Engineer: The target is a BON domain-containing protein from the Rhizobium/Agrobacterium group: MVFKLPFSGGSGFEQGNFGHRHAALKSAIASALAYAEDIDASDITVTVVETTIVLEGSVPSQNDMDRAMELAIAIAGAQVHNRLWRQAHH

The starting minibinder has 65 residues: PLFRVRSLLDRLKRESSDKSIIRTIIIVVEMIVEEAEHSEYREELLEIAIIIAENALEFLDRLSN

In silico complex, binder last:
């Protein structure tokens, strides 16, 4: 898997300084979740809202939720919003 | 920039032998460094790698205290 940063279309965009950095951090978090063997992240989407990284989607357990949030915060070095749901049992 | 990334990675590897979160972050940082060596955005990619590695070390430091 090849890591791709999203700012290639933004040619050194410096507006707000956090814009392209957060996009890069989002991509890094998405990659980390994909590689984490002890987190089921198959239904997690990482997005950026303004200057905040958001985890959206669902996880099968509370343990997966906690680990996904911890990983995202460790990479971002800042607050991450949790919009994850636990998958319903049917 | 490359020298600093390698120094930070070495420290993460020494301090993270039992932390799966940190092992995953090391993988991601190494991927960014490899991409940087083939990219016209080398300095930008290395800067991001440094930021992530420093954030991870800060995270580890807070856990140990």
């Amino acid at each position: 898997m090849v890591f791709k940063l999203p700012f290639s279309g933004g040619s050194g965009f410096e507006q707000g300084n956090f814009g392209h950095r957060h996009a890069a951090l989002k991509s890094a978090i998405a990659s980390a979740l994909a590689y984490a063997e002890d987190i089921d992240a198959s239904d997690i989407t990482v997005t950026v809202v303004e200057t905040t990284i958001v985890l959206e989607g669902s996880v099968p357990s509370q343990n997966d939720m906690d680990r996904a949030m911890e990983l995202a915060i460790a990479i971002a070095g800042a607050q991450v919003h949790n919009r994850l749901w636990r998958q319903a049992h049917h | 920039p490359l020298f600093r990334v390698r120094s930070l990675l070495d420290r993460l590897k020494r301090e993270s032998s039992d932390k799966s979160i940190i092992r995953t972050i090391i993988i991601v940082v190494e991927m960014i460094v490899e991409e940087a060596e083939h990219s016209e955005y080398r300095e930008e990619l290395l800067e991001i790698a440094i930021i992530i590695a420093e954030n991870a070390l800060e995270f580890l430091d807070r856990l140990s205290n």

Where do they meet?

Analyst: The binder's second and third helices lie against a largely hydrophobic target surface, including Leu25, Ala28, Ala32, Tyr35, Leu71, Ala74 and Ile75. Target Arg21, Asp38 and Glu70 add charge, while Phe3, Leu5 and Phe7 come from a loop. All structures and changes in binding here are computed, not measured.

Engineer: Take Ser20Arg/Thr24Tyr/Ile25Trp/Met31Ala. On the target, Ser20 hydrogen-bonds to Asp38, Thr24 touches Ala32, Tyr35 and Ala36, Ile25 meets Leu71 and Ile75, and Met31 meets Phe3 and Tyr35. Does this bind more tightly?

Analyst: No, predicted binding is far weaker. The binder docks differently and loses the hydrogen bond. Trp25 reaches target Phe3, Leu71 and Ala74, but adjacent large rings probably cannot fit the original arrangement.

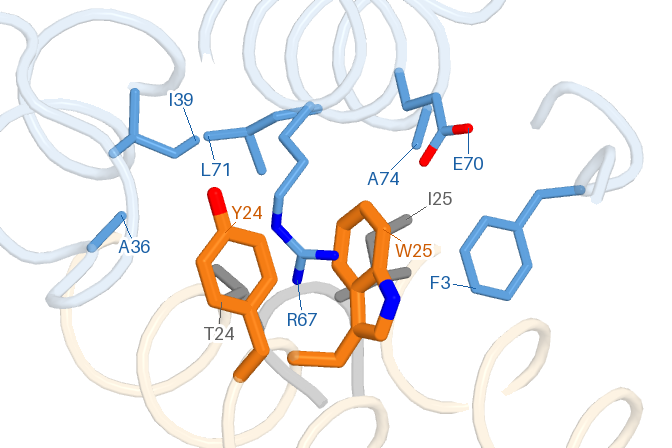
Thr24Tyr/Ile25Trp near target Phe3, Ala36, Leu71 and Ala74, with old side chains gray, new ones orange and target residues blue. Each close-up shows one of several predicted models, with close polar atoms joined by dashes; some don't hold up in repeat predictions, and the text doesn't count them.

Engineer: Estimate the effect of Ile25Trp/Glu35Met. Ile25 rests on target Leu71 and Ile75; Glu35 only grazes target Val2 and Phe3.

Analyst: It likely impairs binding severely, and no reliable complex emerges. Both Trp25 designs fare badly, suggesting too little room for that ring, though neither isolates it.

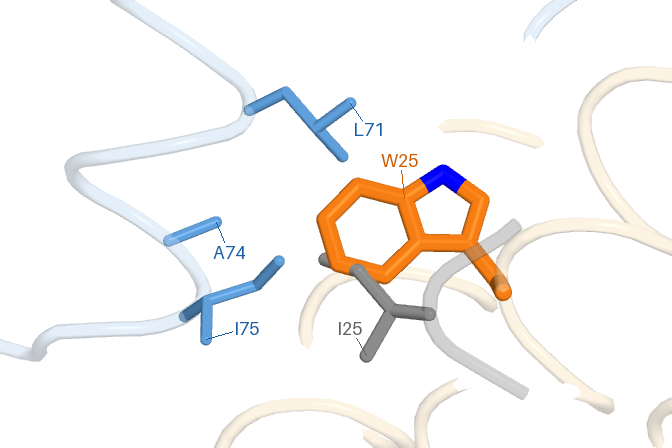
Ile25Trp with target Leu71, Ala74 and Ile75.

Engineer: Gain, loss or no change from Ile21Val/Glu35Lys/Ile48Arg/Ile52Thr? Glu35 is peripheral, while the isoleucines cover target Glu70 and Leu71, Arg21 and Ala24, and Leu25 and Ile75, respectively.

Analyst: A large predicted loss. Val21 keeps its partners, but the binder shifts, Arg48 leaves target Arg21 and Thr52 leaves target Leu25. Putting polar groups into hydrophobic packing is a plausible cost.

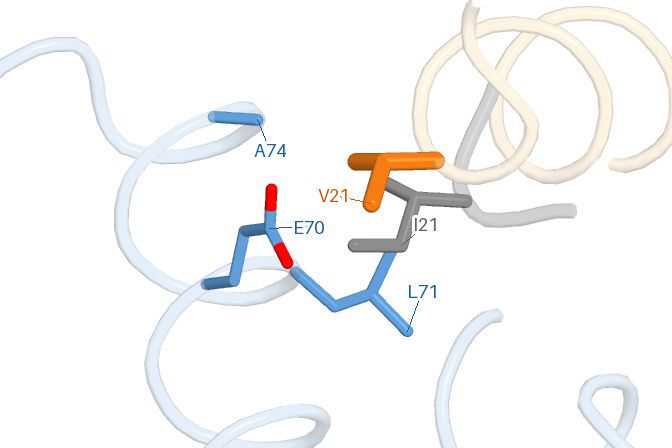
Ile21Val with target Glu70, Leu71 and Ala74.

Engineer: Does Val28Ala/Ile32Leu/Ile51Leu/Ala56Ser tighten binding? On the target, Val28 sits against Ala28, Ser31 and Ala32, Ile32 touches Phe3, Ile51 touches Arg21, and Ala56 skims Ala74.

Analyst: No, it is modelled as much weaker. The binder's new alanine retains only target Ala32, and neither leucine holds a contact. Side-chain shape seems to matter as well as hydrophobicity.

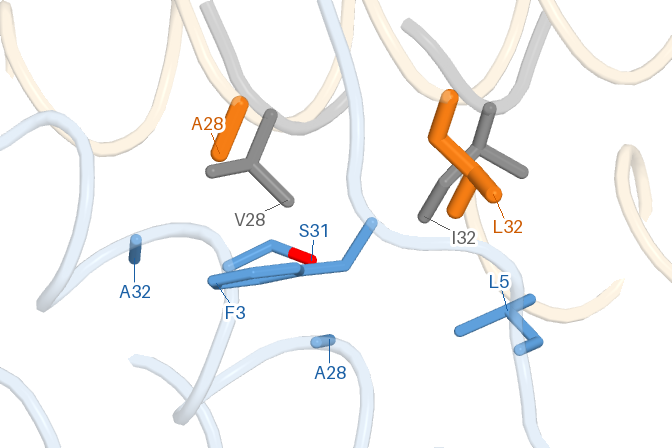
Val28Ala/Ile32Leu with target Phe3, Ala28, Ser31 and Ala32.

Engineer: What would you estimate for Ile25Ala/Asn55Ser? Ile25 contacts target Leu71 and Ile75, and Asn55 hydrogen-bonds to the backbone of target Ile75 and Ala76.

Analyst: Binding is expected to suffer greatly. Ser55 finds other backbone bonds, to target Ile73, Ala74 and Gly77, but Ala25 loses touch with the target. New hydrogen bonds apparently cannot make up for the missing packing.

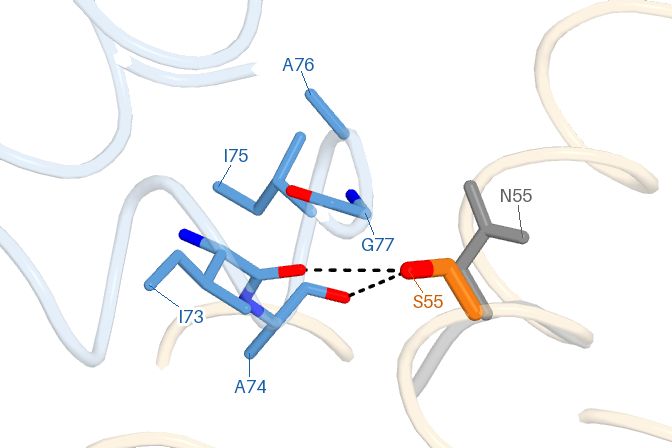
Asn55Ser with the target stretch from Ile73 to Gly77.

Engineer: Gain, loss or no change from Ile21Leu/Ile27Thr/Glu35Val/Glu44Asp? On the target, Ile21 meets Glu70 and Leu71, Ile27 meets Tyr35, Glu44 meets Phe7, and Glu35 hardly touches anything.

Analyst: No real change is predicted, so the parent stays. Leu21 keeps the same partners, while the other new residues make no lasting contact. Those edge contacts may be dispensable, or offset as binder Leu45 moves from target Leu5 to Phe13.

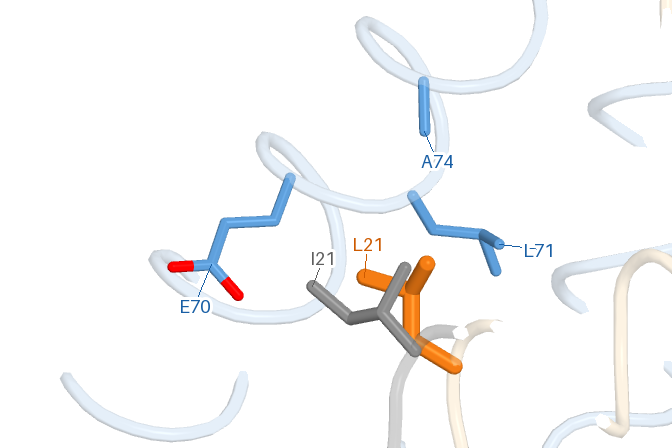
Ile21Leu with target Glu70, Leu71 and Ala74.

Engineer: Is Met31Val/Tyr41Phe/Glu47Asp/Ile48Ala tighter than the parent? On the target, Met31 touches Phe3 and Tyr35, Tyr41 touches Phe7 and Ser8, Glu47 brushes Arg21, and Ile48 covers Arg21 and Ala24.

Analyst: No, computed binding is weaker. Val31 keeps only target Tyr35, Phe41 and Asp47 disengage, and Ala48 scarcely reaches target Ala24. The smaller side chains probably bury less surface, notably along the target's loop.

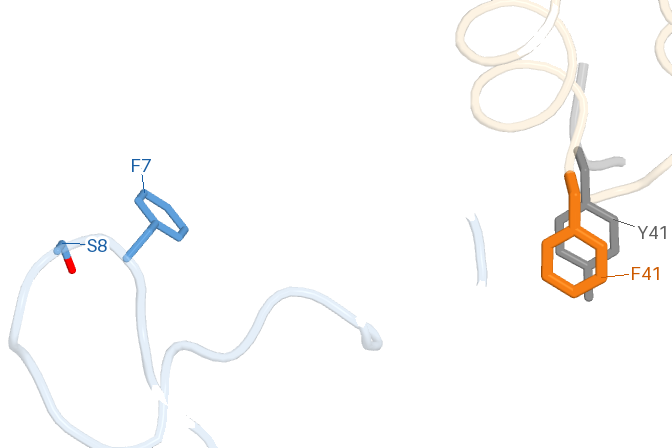
Tyr41Phe with target Phe7 and Ser8.

Engineer: Estimate Thr24Ile/Phe59Tyr. Thr24 lies against target Ala32, Tyr35 and Ala36, and Phe59 against target Glu70 and Ala74.

Analyst: It likely maintains binding, leaving the parent in place. Tyr59 adds a hydrogen bond to target Glu70, and Ile24 trades target Tyr35 for Leu71. However, binder Ser20 loses its bond to target Asp38, so the effects may cancel.

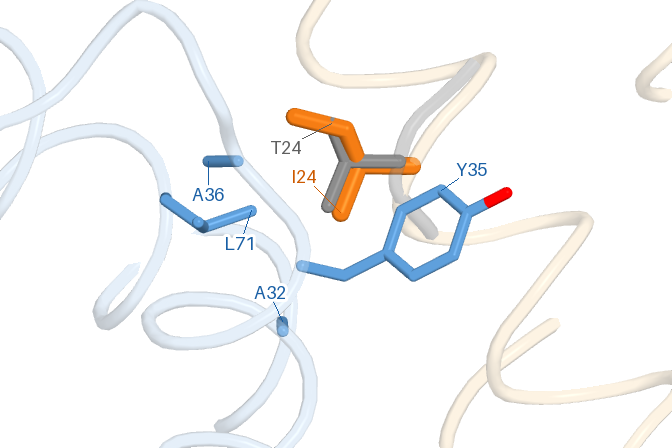
Thr24Ile with target Ala32, Tyr35, Ala36 and Leu71.

Engineer: Gain, loss or no change from Pro1Met/Glu37Gln/Phe59Tyr/Ser64Ala? Only Phe59 has steady partners, target Glu70 and Ala74.

Analyst: A predicted gain, and this becomes the parent. Tyr59 preserves the ring's packing while its hydroxyl bonds to target Glu70. Binder Tyr41 and Leu45 also pick up target Leu5 and Phe3, respectively. The hydroxyl is an attractive explanation, but the other edits could contribute without touching the target.

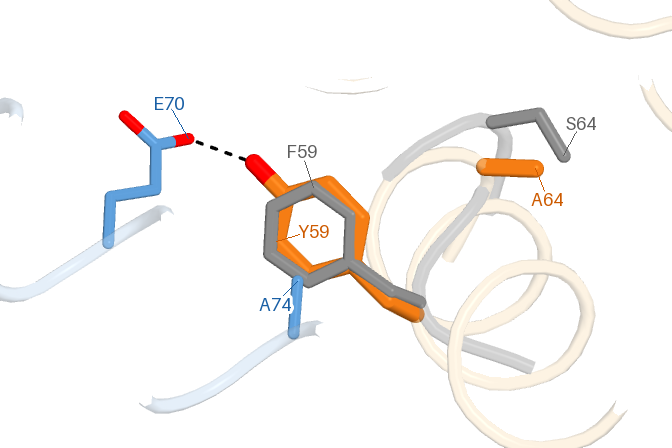
Phe59Tyr/Ser64Ala with target Glu70 and Ala74.

Engineer: Does Arg4Leu/Glu15Ser/Ile25Val/Glu34Lys bind more tightly than this new parent? Of these, just Ile25 engages the target, at Leu71 and Ile75.

Analyst: No, predicted binding is essentially unchanged, and the parent stays. Val25 keeps target Ile75 but loses Leu71, while binder Ala56 gains a backbone hydrogen bond with target Ala74. Valine may preserve enough of isoleucine's branched shape to serve.

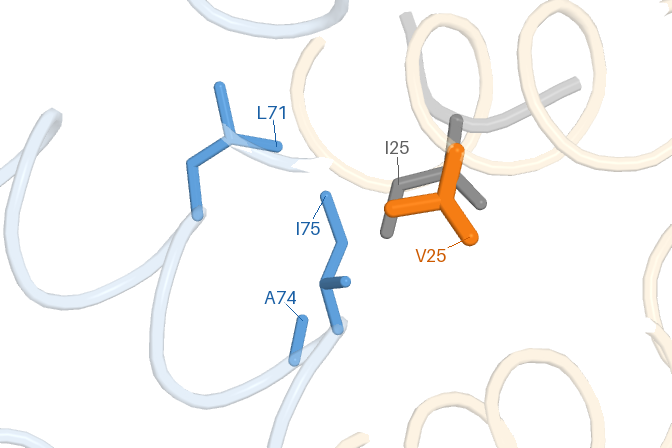
Ile25Val with target Leu71, Ala74 and Ile75.

Engineer: Your estimate for Met31Tyr/Ile32Pro? In this parent, Met31 touches target Met1 and Tyr35, and Ile32 touches target Phe3.

Analyst: It likely impairs binding badly. Tyr31 switches to target Phe3, Pro32 only skims the loop, and binder Tyr41 and Leu45 lose contacts there. Proline lacks the backbone hydrogen a helix needs, so it may distort the second helix.

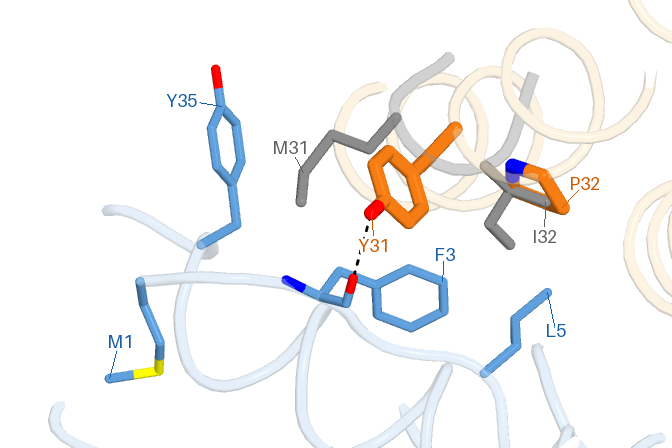
Met31Tyr/Ile32Pro with target Met1, Phe3, Leu5 and Tyr35.

Engineer: Gain, loss or no change from Ile21Met/Ile48Ala/Ile51Phe/Tyr59Arg? Ile21 contacts target Glu70 and Leu71, Ile48 and Ile51 share target Arg21, and Tyr59 bonds to target Glu70.

Analyst: A large computed loss, although Met21 adds target Ala74, Phe51 adds target Leu25, and Arg59 forms a salt bridge with target Glu70. Ala48 again nearly loses contact and the grip on the target's loop loosens, which may outweigh those additions.

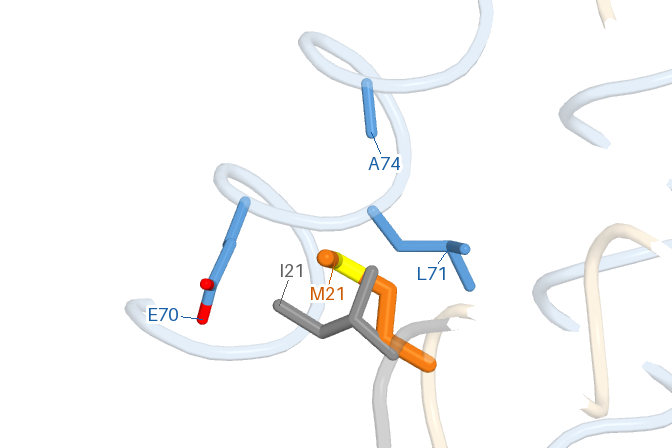
Ile21Met with target Glu70, Leu71 and Ala74.

Engineer: Is binding tighter with Thr24Ile/Ile27Tyr/Ile51Met/Ala56Leu? Thr24 and Ile27 both meet target Tyr35, Ile51 meets target Arg21, and Ala56 grazes target Ala74.

Analyst: No, it is predicted to weaken. Ile24 adds target Leu71, Tyr27 keeps target Tyr35, and binder Lys19 gains a salt bridge with target Glu70. But Met51 moves to target Leu25, and binder Ile48 also leaves target Arg21. Uncovering that arginine's hydrocarbon stem may be the cost.

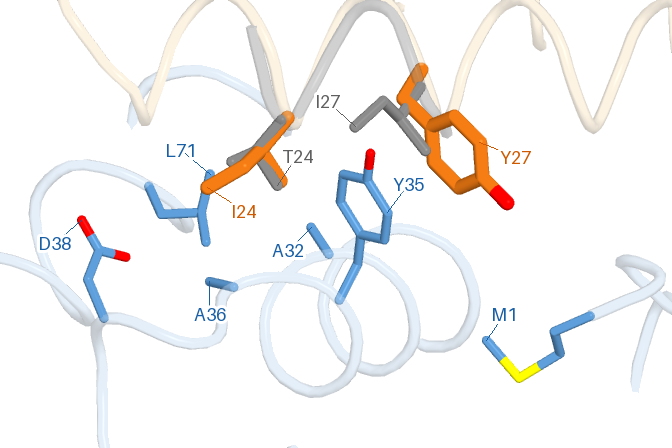
Thr24Ile/Ile27Tyr with target Ala32, Tyr35, Ala36 and Leu71.

Engineer: Estimate Ser20Met/Ile32Met/Ile48Arg/Ile51Ala. Ser20 bonds to target Asp38, Ile32 touches target Phe3, and Ile48 and Ile51 lean on target Arg21.

Analyst: Binding is expected to fall sharply. The binder shifts, Met20 touches target Asp38 without the hydrogen bond, and Met32 and Ala51 lose contact. Arg48 bonds to the backbone of target Arg21 but brings their positive charges close, which is probably unfavorable.

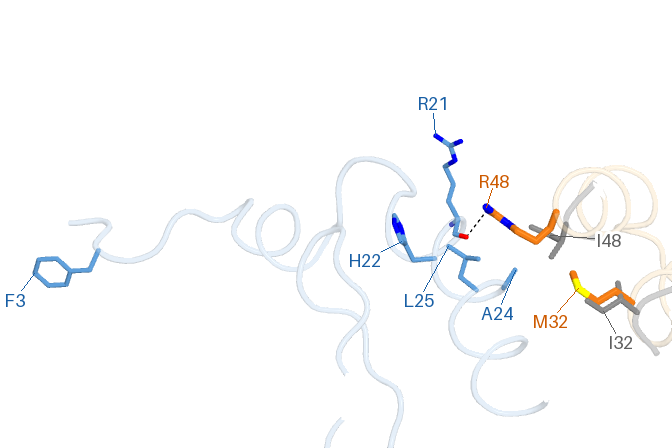
Ile48Arg/Ile32Met with target Phe3, Arg21, Ala24 and Leu25.

Engineer: Gain, loss or no change from Ile25Leu/Leu45Val/Glu47Ala/Ile52Asn? On the target, Ile25 meets Leu71 and Ile75, Leu45 meets Phe3 and Leu5, Ile52 meets Leu25 and Ile75, and Glu47 now forms a salt bridge with Arg21.

Analyst: A large predicted loss, with no trustworthy arrangement from which to read contacts. I suspect polar Asn52 suits its hydrophobic surroundings poorly, as Thr52 may have, but any of these edits could contribute.

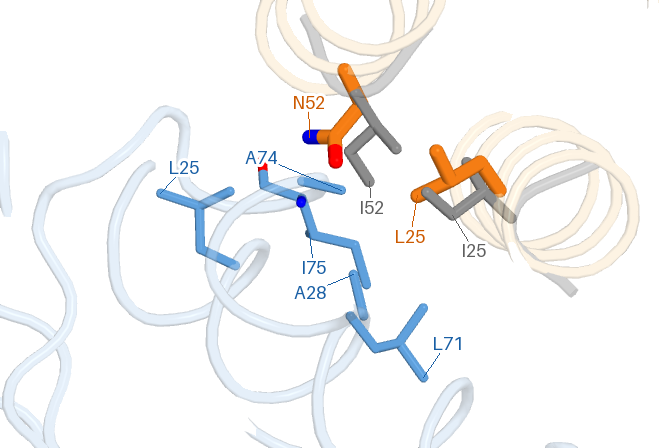
Ile25Leu/Ile52Asn with target Leu25, Ala28, Leu71 and Ile75.

Engineer: Does Glu15Arg/Lys19Asn bind more tightly? Glu15 in the first helix and Lys19 in the following loop have no steady target partners.

Analyst: Yes, it is predicted to bind more tightly, and it becomes the parent. Neither new residue engages the target, so contacts do not explain it. An effect on the binder's own fold or charge distribution is possible.

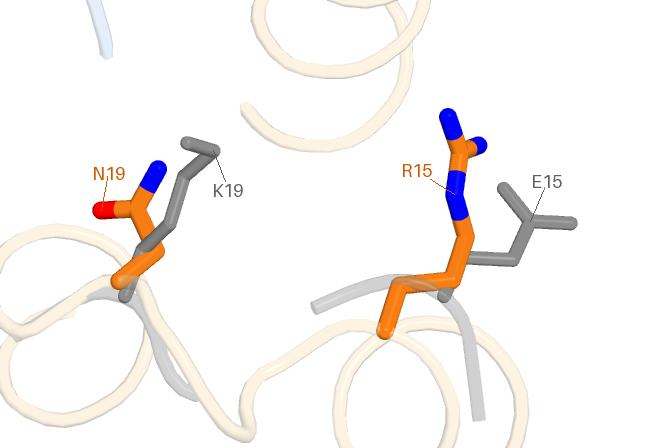
Glu15Arg/Lys19Asn, with no target residue near enough to draw.

Engineer: Estimate Ile21Thr/Ile25Val/Leu45Lys/Ile48Thr. On the target, Ile21 touches Glu70 and Leu71, Ile25 touches Leu71 and Ile75, Leu45 touches Phe3 and Leu5, and Ile48 touches Arg21 and Ala24.

Analyst: It likely impairs binding. The binder shifts, and although Thr21 keeps its partners, Lys45 leaves the target's loop, Thr48 loses target Arg21 and Val25 loses target Leu71. Since Val25 was tolerated earlier, the polar replacements are likelier causes.

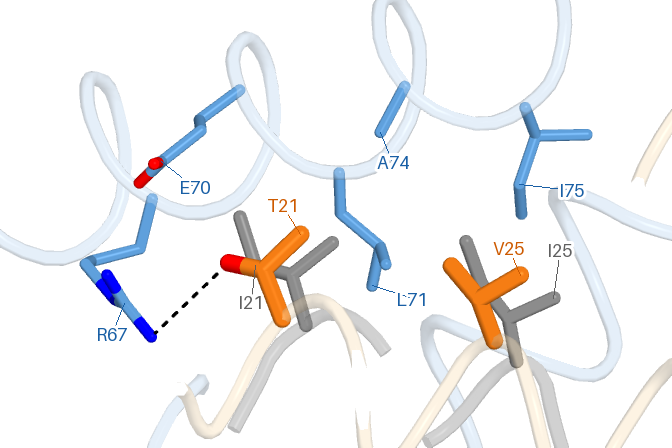
Ile21Thr/Ile25Val with target Arg67, Glu70, Leu71 and Ile75.

Engineer: Gain, loss or no change from Asn55Pro/Ala56Leu? Asn55 bonds to the backbone of target Ile75 and Ala76 and rests on Gly77; Ala56 brushes target Ala74.

Analyst: A large modelled loss, with no dependable docking. Proline cannot donate those hydrogen bonds and may kink the third helix. Leu56 appeared earlier in a design that still docked, which points toward the proline.

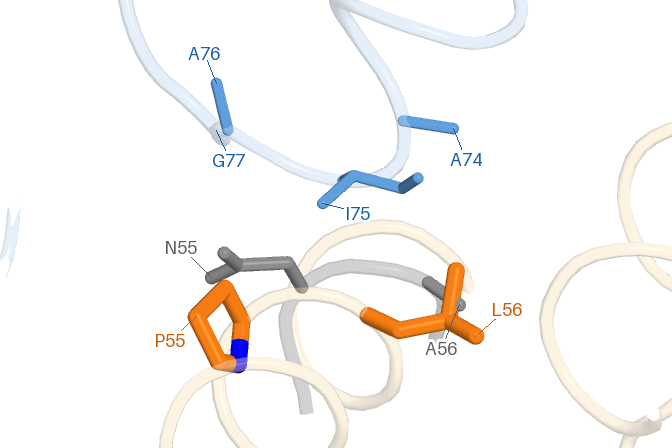
Asn55Pro/Ala56Leu with target Ala74, Ile75, Ala76 and Gly77.

Engineer: Which design comes out best overall?

Analyst: The one carrying Pro1Met/Glu15Arg/Lys19Asn/Glu37Gln/Phe59Tyr/Ser64Ala. It is predicted to bind better than the start, with a confidently modelled interface: MLFRVRSLLDRLKRRSSDNSIIRTIIIVVEMIVEEAQHSEYREELLEIAIIIAENALEYLDRLAN

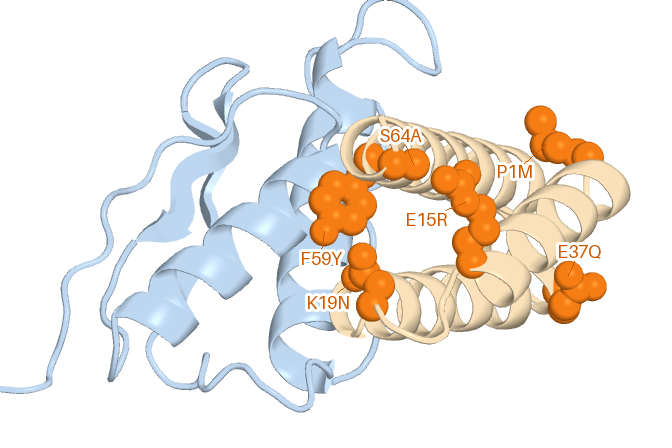
The final complex, with the target pale blue, the binder pale orange and the changed side chains as orange spheres.

Engineer: So what does this target want from a binder?

Analyst: The predictions favor medium-sized, branched hydrophobic side chains through the middle of the interface. Binder Ile25 and Ile52 cover target Leu25, Leu71 and Ile75 between them, and Val28 fits against target Ala28, Ser31 and Ala32. Binder Ile48 and Ile51 lie along target Arg21, while Ile32 and Leu45 hold the loop around target Phe3. Leucine at binder position 21 and valine at 25 appear tolerable.

Around that core, they favor well-placed hydrogen-bond donors: binder Ser20 to target Asp38, Asn55 to the backbone of target Ile75 and Ala76, and Tyr59 to target Glu70. Positions away from the interface can matter too.

They disfavor tryptophan or alanine at binder position 25, shrinking 28 or 48, polar residues at 45, 48 or 52, and proline within the binding helices. Because the edits came in groups, each of these preferences remains an inference.